An arginine on a loop marks one flank of this site on acyl-coenzyme A thioesterase THEM4 from Actinomycetota, a surface of strands and loops that a helical minibinder lies across. All structures and changes in binding here come from computation, not measurement.

Target sequence: MKVLDNAQWGFESNCFVCERANPQGLRVPFAHDEARHVVVATFSLGPEFSGAPNFVHGGIVSAILDEAMAWAAIAIGGAFAVTSELSVRFERPVRVDRSYRVEAALLDTDTTAIHAEASIVDAKDRVCATATSTLVPLNATQAADATGTEVVGADGAFLRPTRT

Starting binder: NLFKLAEKNFSSFERQFFRPLLNTYELLKEKIEKKEKKGGENLEEKKKEAEELKKFLKEFIEKVKKGEKIDFKKADKVFFKAMEVLFQ

Structure prediction before any mutation:
């Protein structure tokens, strides 16, 4: 299992979902389970992230799912990409101060987009939320615009070619 | 419960490392209980990991109470090992 963080890309991250140093964020620590080809994390959130008092806000649940799928695009798909579409289905409440896990995987991709799926599951293995997304790989110019610096990594293979 | 204890008594930086450990421990306990009733693979490894994680959580709490420094590099190693065992 391999730890996922932004330190290796040459920019400083303040990501609301995953960045451990952001004191106002969710601080969800993601990892790549290479054997299963999934991105995983465990989390529990306090009442400061609630909608209804006992429930984590649905928008916060959505942000965790979106981030997991974005990490799947990076770790599994080899692409620095941004979400163009996000669809979330809520099936069971995610409660404050309860323990959950999230998993994300890639679906079949085409030449222009990455498709991903994710789910949040409670301690009793009951599905609480599911999501799908479409992610669009960035080229070097787009990635530099998004991060404020040149994004580095695996020989630039991480970034979509500027042509096509 | 221990989530509320941490919210009330730990710094933001301490919570950053404590909550992932506690989350994973709670999930691991539930997984063990389910496997004891219904069977399943890796039960012995999960039990061993749960005991190690529980011990580390207790040490973490005691160090915070005493105002002692936490070994956060070790906390991360313990956390990711526990996640690996949980997802097996």
């Amino acid at each position: 299992m391999k730890v996922l963080d932004n330190a290796q890309w040459g920019f400083e991250s303040n990501c609301f979902v995953c960045e451990r140093a952001n004191p106002q964020g969710l601080r969800v620590p993601f990892a790549h389970d290479e054997a299963r080809h999934v991105v995983v994390a465990t989390f529990s959130l306090g009442p400061e992230f609630s909608g209804a008092p006992n429930f984590v806000h649905g928008g916060i649940v959505s942000a965790i799912l979106d981030e997991a799928m974005a990490w799947a695009a990076i770790a599994i798909g080899g692409a620095f990409a941004v979400t163009s579409e996000l669809s979330v289905r809520f099936e069971r409440p995610v409660r404050v101060d309860r323990s959950y896990r999230v998993e994300a995987a890639l679906l079949d991709t085409d030449t222009t987009a990455i498709h991903a799926e994710a789910s949040i599951v409670d301690a009793k293995d009951r599905v609480c939320a599911t999501a799908t997304s479409t992610l669009v790989p960035l080229n070097a110019t787009q990635a530099a615009d998004a991060t404020g610096t040149e994004v580095v990594g695996a020989d630039g293979a991480f970034l979509r070619p500027t042509r096509t | 419960n221990l989530f509320k204890l941490a919210e009330k008594n730990f710094s933001s930086f301490e919570r950053q490392f404590f909550r992932p450990l506690l989350n994973t421990y709670e999930l691991l306990k539930e997984k063990i209980e389910k496997k004891e009733k219904k069977g399943g693979e890796n039960l012995e490894e999960k039990k061993k990991e749960a005991e190690e994680l529980k011990k580390f959580l207790k040490e973490f709490i005691e160090k915070v109470k005493k105002g002692e420094k936490i070994d956060f590099k070790k906390a991360d190693k313990v956390f990711f090992k526990a996640m690996e065992v949980l997802f097996q």

Each candidate is built on, and compared with, the incumbent: the best design so far.

## Candidate 1

Q: Binder Asp76, in helix 4, forms a salt bridge with target Arg20. How would you describe the impact of D76P on binding?

A: Strongly negative, most likely. No reliable pose emerges. Proline removes the charge and probably distorts the helix too.

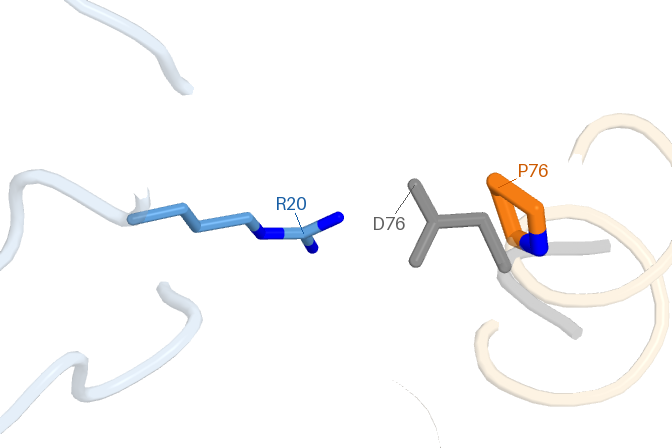
D76P near target Arg20, with the old side chain gray, the new one orange and target residues blue. Each close-up shows one of several predicted models, with close polar atoms joined by dashes; the discussion ignores those that don't recur across predictions.

## Candidate 2

Q: Binder Arg19, in helix 2, hydrogen-bonds to target Ser44 and pairs with Asp97. Does the R19K variant bind less or more avidly?

A: About equally avidly, by prediction, so arginine stays. Lysine only rests against Ser44, but new hydrogen bonds from binder Lys4 and Glu26 may compensate.

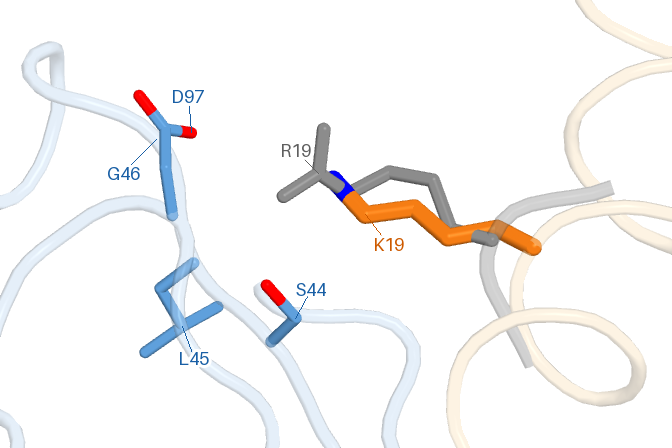
R19K near target Ser44 and Asp97.

## Candidate 3

Q: Binder Phe79, in helix 4, lies against target Pro29. What does F79Y mean for target engagement?

A: Probably stronger engagement, making this the incumbent. Tyrosine keeps the ring contact and hydrogen-bonds to the target backbone at Pro29 and Thr42. Its hydroxyl seems to satisfy polar groups that phenylalanine cannot.

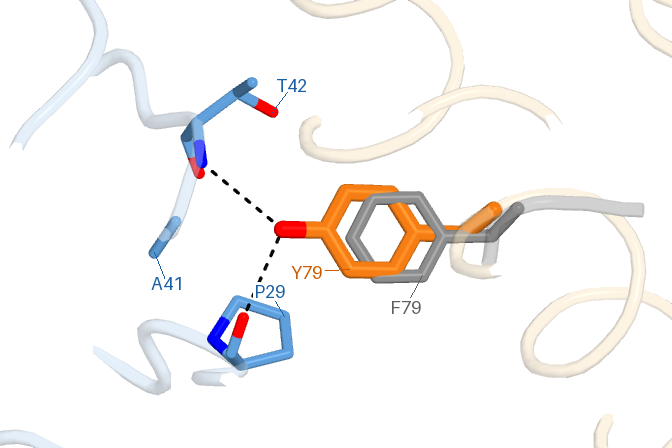
F79Y near target Pro29 and Thr42.

## Candidate 4

Q: Binder Thr24 hydrogen-bonds to target Thr42, and binder Phe80 covers target Val3, Pro29 and Ala31. How does T24G+F80V affect affinity?

A: Predicted affinity decreases sharply, with no dependable pose. Glycine lacks the hydroxyl and favors helices poorly, while valine offers less nonpolar surface. Either could be responsible.

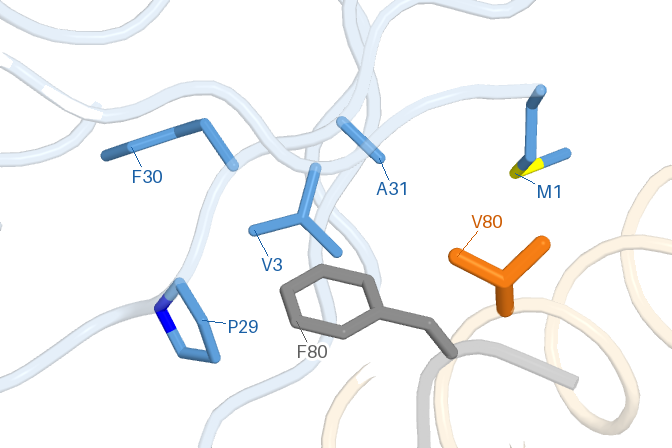
F80V near target Val3, Pro29 and Ala31.

## Candidate 5

Q: Binder Lys31 pairs with target Asp125 but lies near the similarly charged Arg101. Does K31S push affinity up or down?

A: Neither direction, the prediction suggests, so lysine stays. Serine makes no lasting contact, and losing an attraction and a repulsion together may even out.

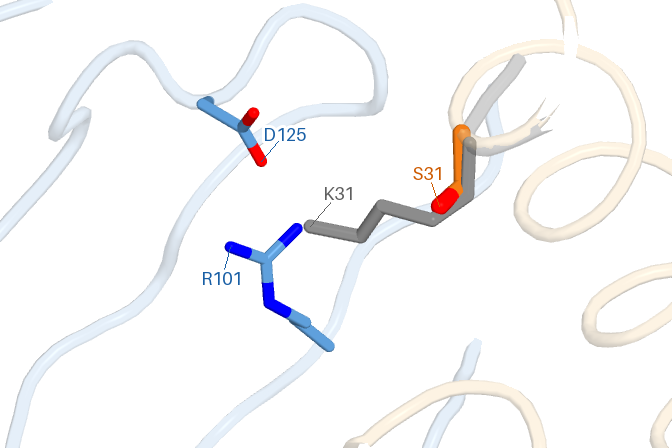
K31S near target Arg101 and Asp125.

## Candidate 6

Q: Binder Glu26 grazes target Ser99, while binder Leu27 nestles among target Thr42, Ser99, Tyr100 and Ala123. What is the impact of E26L+L27Y?

A: Very negative, most likely. The complex has no convincing pose. Burying a tyrosine hydroxyl without a partner could be costly, but the two substitutions cannot be separated here.

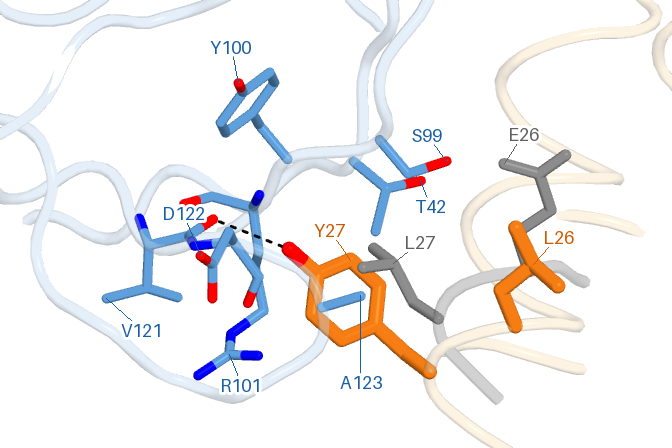
E26L+L27Y near target Thr42, Ser99, Tyr100 and Ala123.

## Candidate 7

Q: Binder Gln16 hydrogen-bonds to target Arg20 and leans on it and Arg27. Does Q16S bind less or more avidly than the incumbent?

A: More avidly, as modelled, and it takes over. Serine still touches both arginines, and binder Asn23 gains a hydrogen bond to target Ser99. A smaller residue may let helix 2 settle better, though the contacts leave this uncertain.

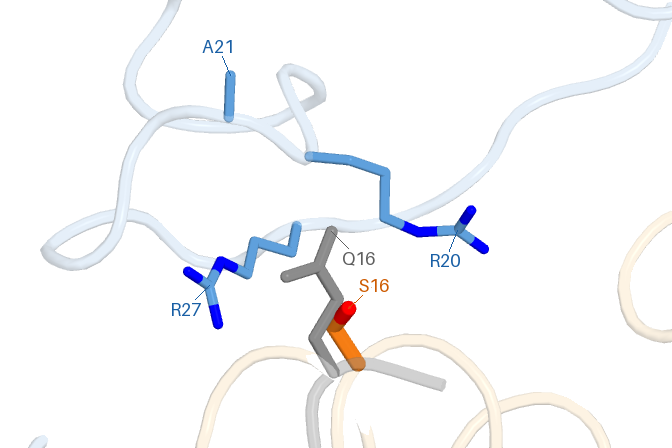
Q16S near target Arg20 and Arg27.

## Candidate 8

Q: Binder Asp76 still pairs with target Arg20. Can you predict the consequence of D76Q for engagement?

A: Probably weaker engagement, so aspartate stays. Glutamine only brushes target Val3 and Arg20. Since it suits a helix well, the missing negative charge is the likelier cause.

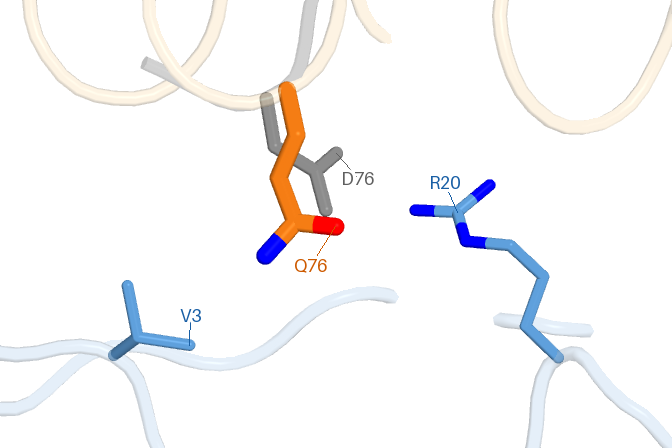
D76Q near target Val3 and Arg20.

## Candidate 9

Q: Binder Asn23 sits against target Phe43 and hydrogen-bonds to Ser44 and Ser99. What is the effect of N23L on affinity?

A: Computed affinity decreases greatly. Leucine touches target Thr42 and Ser99 but cannot hydrogen-bond through its side chain, and binder Arg19 and Leu27 lose contacts too. This polar spot appears to need a polar partner.

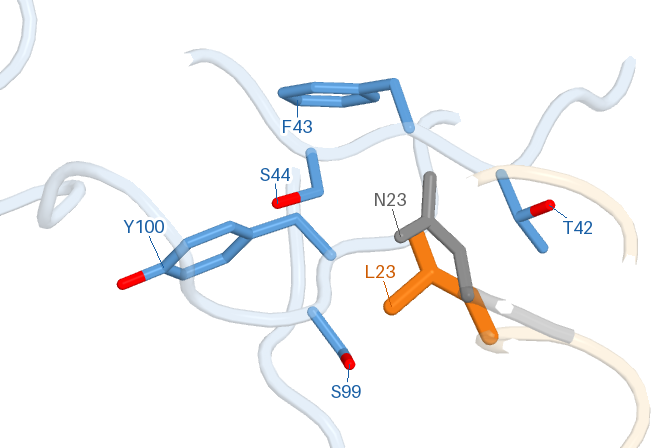
N23L near target Thr42, Phe43, Ser44 and Ser99.

## Candidate 10

Q: Binder Thr24 hydrogen-bonds to target Thr42, and binder Glu30 touches target Ala123 and pairs with Lys124. Which way does T24S+E30W move affinity?

A: Down, by prediction. Serine keeps the hydrogen bond, while tryptophan lies on Ala123 and Lys124 with no salt bridge. The lost charge is a plausible cause, but so is threonine's missing methyl group.

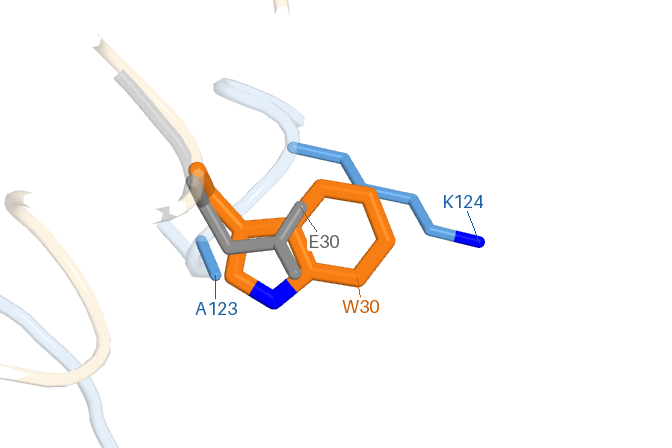
E30W near target Ala123 and Lys124.

## Candidate 11

Q: Binder Thr24 hydrogen-bonds to target Thr42, and binder Tyr79 to the target backbone at Pro29 and Thr42. How does T24Q+Y79F bear on binding?

A: Very badly, most likely, with no trustworthy pose. Phenylalanine gives up the useful hydroxyl, yet earlier designs docked with it. That casts suspicion on glutamine, perhaps too long for this spot.

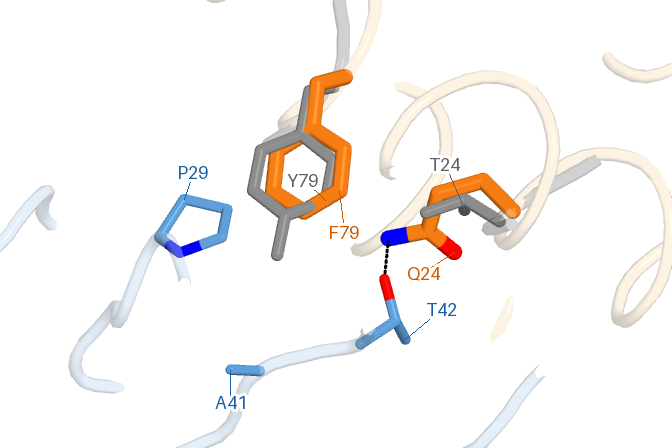
T24Q+Y79F near target Pro29 and Thr42.

## Candidate 12

Q: Binder Lys31 remains between target Asp125 and Arg101. Is the K31R variant a more or less avid binder?

A: It is predicted to be about equally avid, and the incumbent stands. Arginine preserves both the salt bridge and the nearby like charge, so the balance presumably holds.

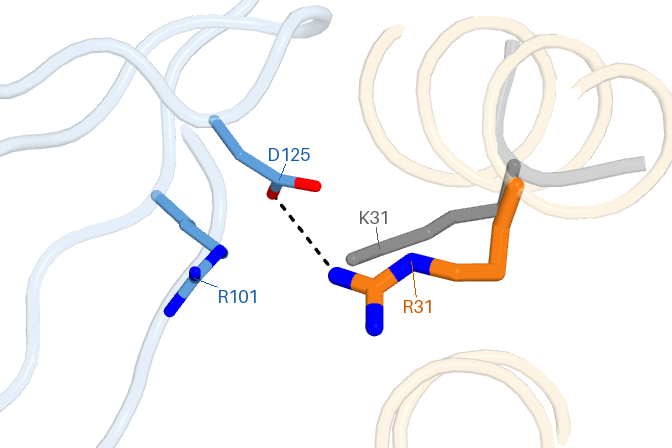
K31R near target Arg101 and Asp125.

## Candidate 13

Q: Binder Phe17, in helix 2, rests on target Arg20. What follows from F17Q for engagement?

A: Probably weaker engagement. Glutamine hydrogen-bonds to Arg20, but binder Arg19 loses its bond to target Ser44. A broad aromatic face may suit the arginine better than a flexible amide does.

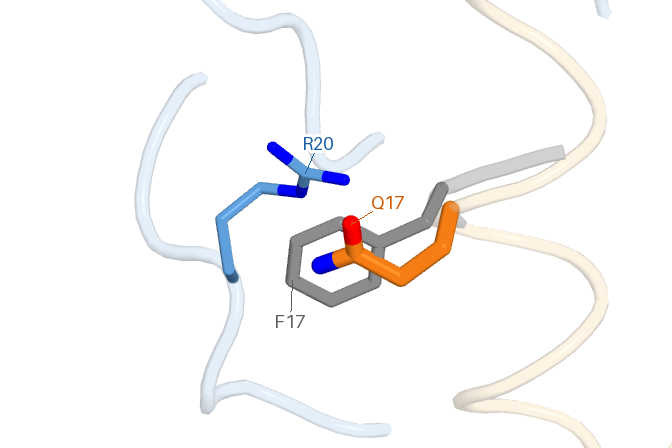
F17Q near target Arg20.

## Candidate 14

Q: Binder Phe87, late in helix 4, touches target Met1, Arg36, Val40 and Arg101. How would you evaluate F87M?

A: Predicted affinity increases, giving a new incumbent. Methionine keeps these neighbors, its backbone hydrogen-bonds to Arg36, and binder Glu84 bonds to the backbone of Met1. A flexible side chain may let the helix end fit more closely.

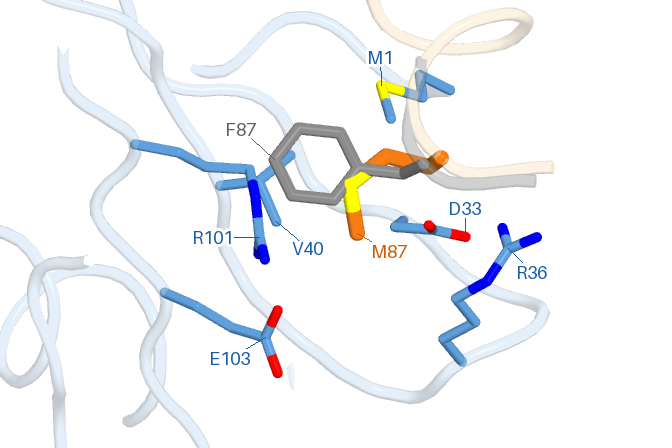
F87M near target Met1, Arg36, Val40 and Arg101.

## Candidate 15

Q: Binder Glu26 now hydrogen-bonds to target Ser99, and binder Lys31 pairs with target Asp125. Does E26L+K31Q raise or lower affinity?

A: It lowers predicted affinity. Both interactions vanish, and binder Arg19 loses its bonds to target Ser44 and Asp97. Position 31 tolerated serine earlier, so Leu26 is the likelier, though unproven, cause.

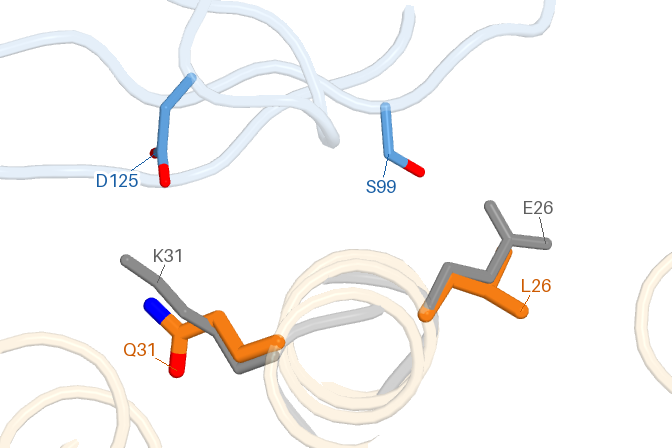
E26L+K31Q near target Ser99 and Asp125.

## Candidate 16

Q: Binder Leu27 contacts target Ser99, Arg101 and Ala123, and binder Phe80 covers target Val3 and Ala31. What impact does L27F+F80Y have?

A: Positive, most likely, and both substitutions carry forward. Phe27 additionally reaches target Thr42, Tyr100, Val121 and Asp122, while Tyr80 keeps the same partners. Fuller packing at position 27 is a plausible explanation, though neither substitution is tested alone. The earlier tyrosine there differed by a hydroxyl and came with E26L.

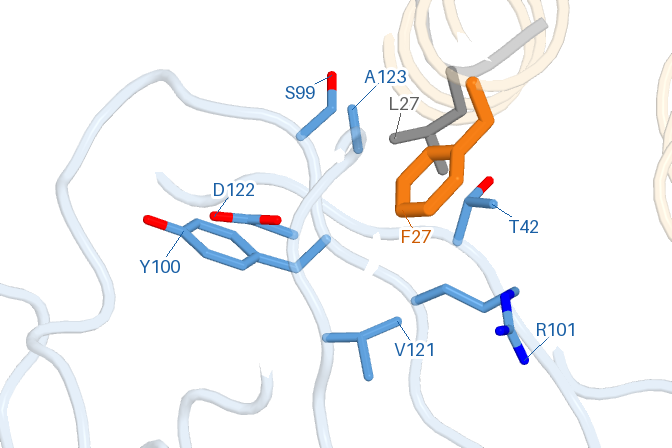
L27F near target Thr42, Tyr100, Arg101, Val121 and Ala123.

## Candidate 17

Q: Binder Glu26 hydrogen-bonds to target Ser99, and binder Asp76 pairs with target Arg20. Does E26K+D76T bind less or more avidly?

A: Less avidly, by prediction. Lysine hardly reaches Ser99, and threonine has no steady partner. The drop fits the earlier losses of Asp76, although Lys26 may contribute.

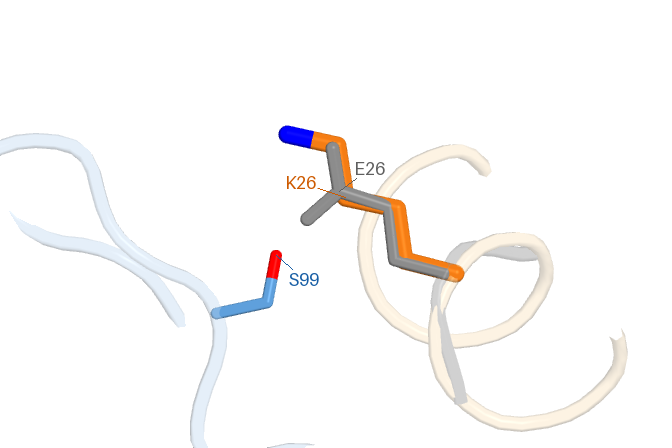
E26K near target Ser99.

## Candidate 18

Q: Binder Pro20 sits on target Pro29, its backbone hydrogen-bonded to Thr42, while binder Glu84 touches and hydrogen-bonds to target Met1. What does P20L+E84L do to engagement?

A: Probably much weaker engagement, with no credible pose. Leucine may crowd position 20 or alter the helix's shape, and Leu84 cannot make glutamate's hydrogen bond. Their shares are unknown.

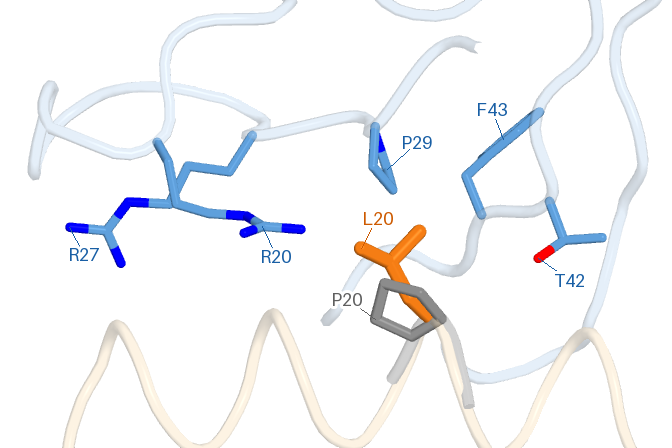
P20L laid onto the incumbent's pose, near target Pro29 and Thr42.

## The best design

Candidate 16 is the overall best, carrying Q16S+L27F+F79Y+F80Y+F87M. It is predicted to bind far better than the starting binder, with a confidently modelled interface.

Final binder: NLFKLAEKNFSSFERSFFRPLLNTYEFLKEKIEKKEKKGGENLEEKKKEAEELKKFLKEFIEKVKKGEKIDFKKADKVYYKAMEVLMQ

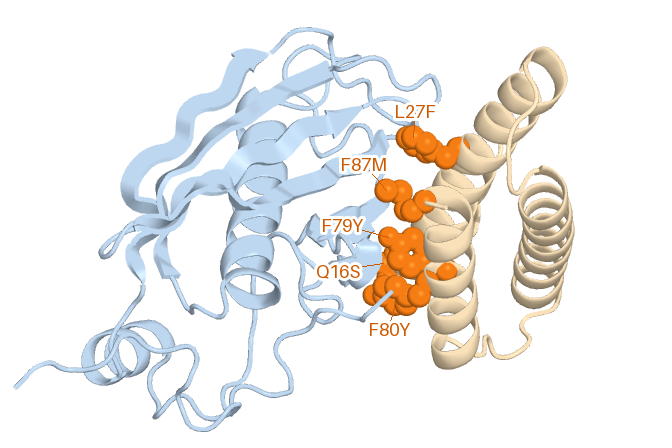
The final complex, with the target pale blue, the binder pale orange and side chains that differ from the start as orange spheres.

## What this target wants

At the center, the predictions favor polar binder residues that meet the target's hydrogen-bonding groups: Asn23 for target Ser44 and Ser99, and Tyr79 for the backbone of target Pro29 and Thr42. Beside target Arg20, they favor a negative charge at binder position 76, an aromatic ring at 17 and a small serine at 16. Flexible methionine at 87 suits the patch around target Met1 and Val40.

Evidence from paired substitutions is less certain. It supports phenylalanine at binder position 27, an aromatic at 80, and keeping Pro20, Thr24, Glu26, Glu30 and Glu84. Binder position 31 is tolerant, and 19 accepts lysine.

The predictions argue against removing the charge at 76, especially with proline, replacing Asn23 with a nonpolar side chain, or trading the ring at 17 for an amide.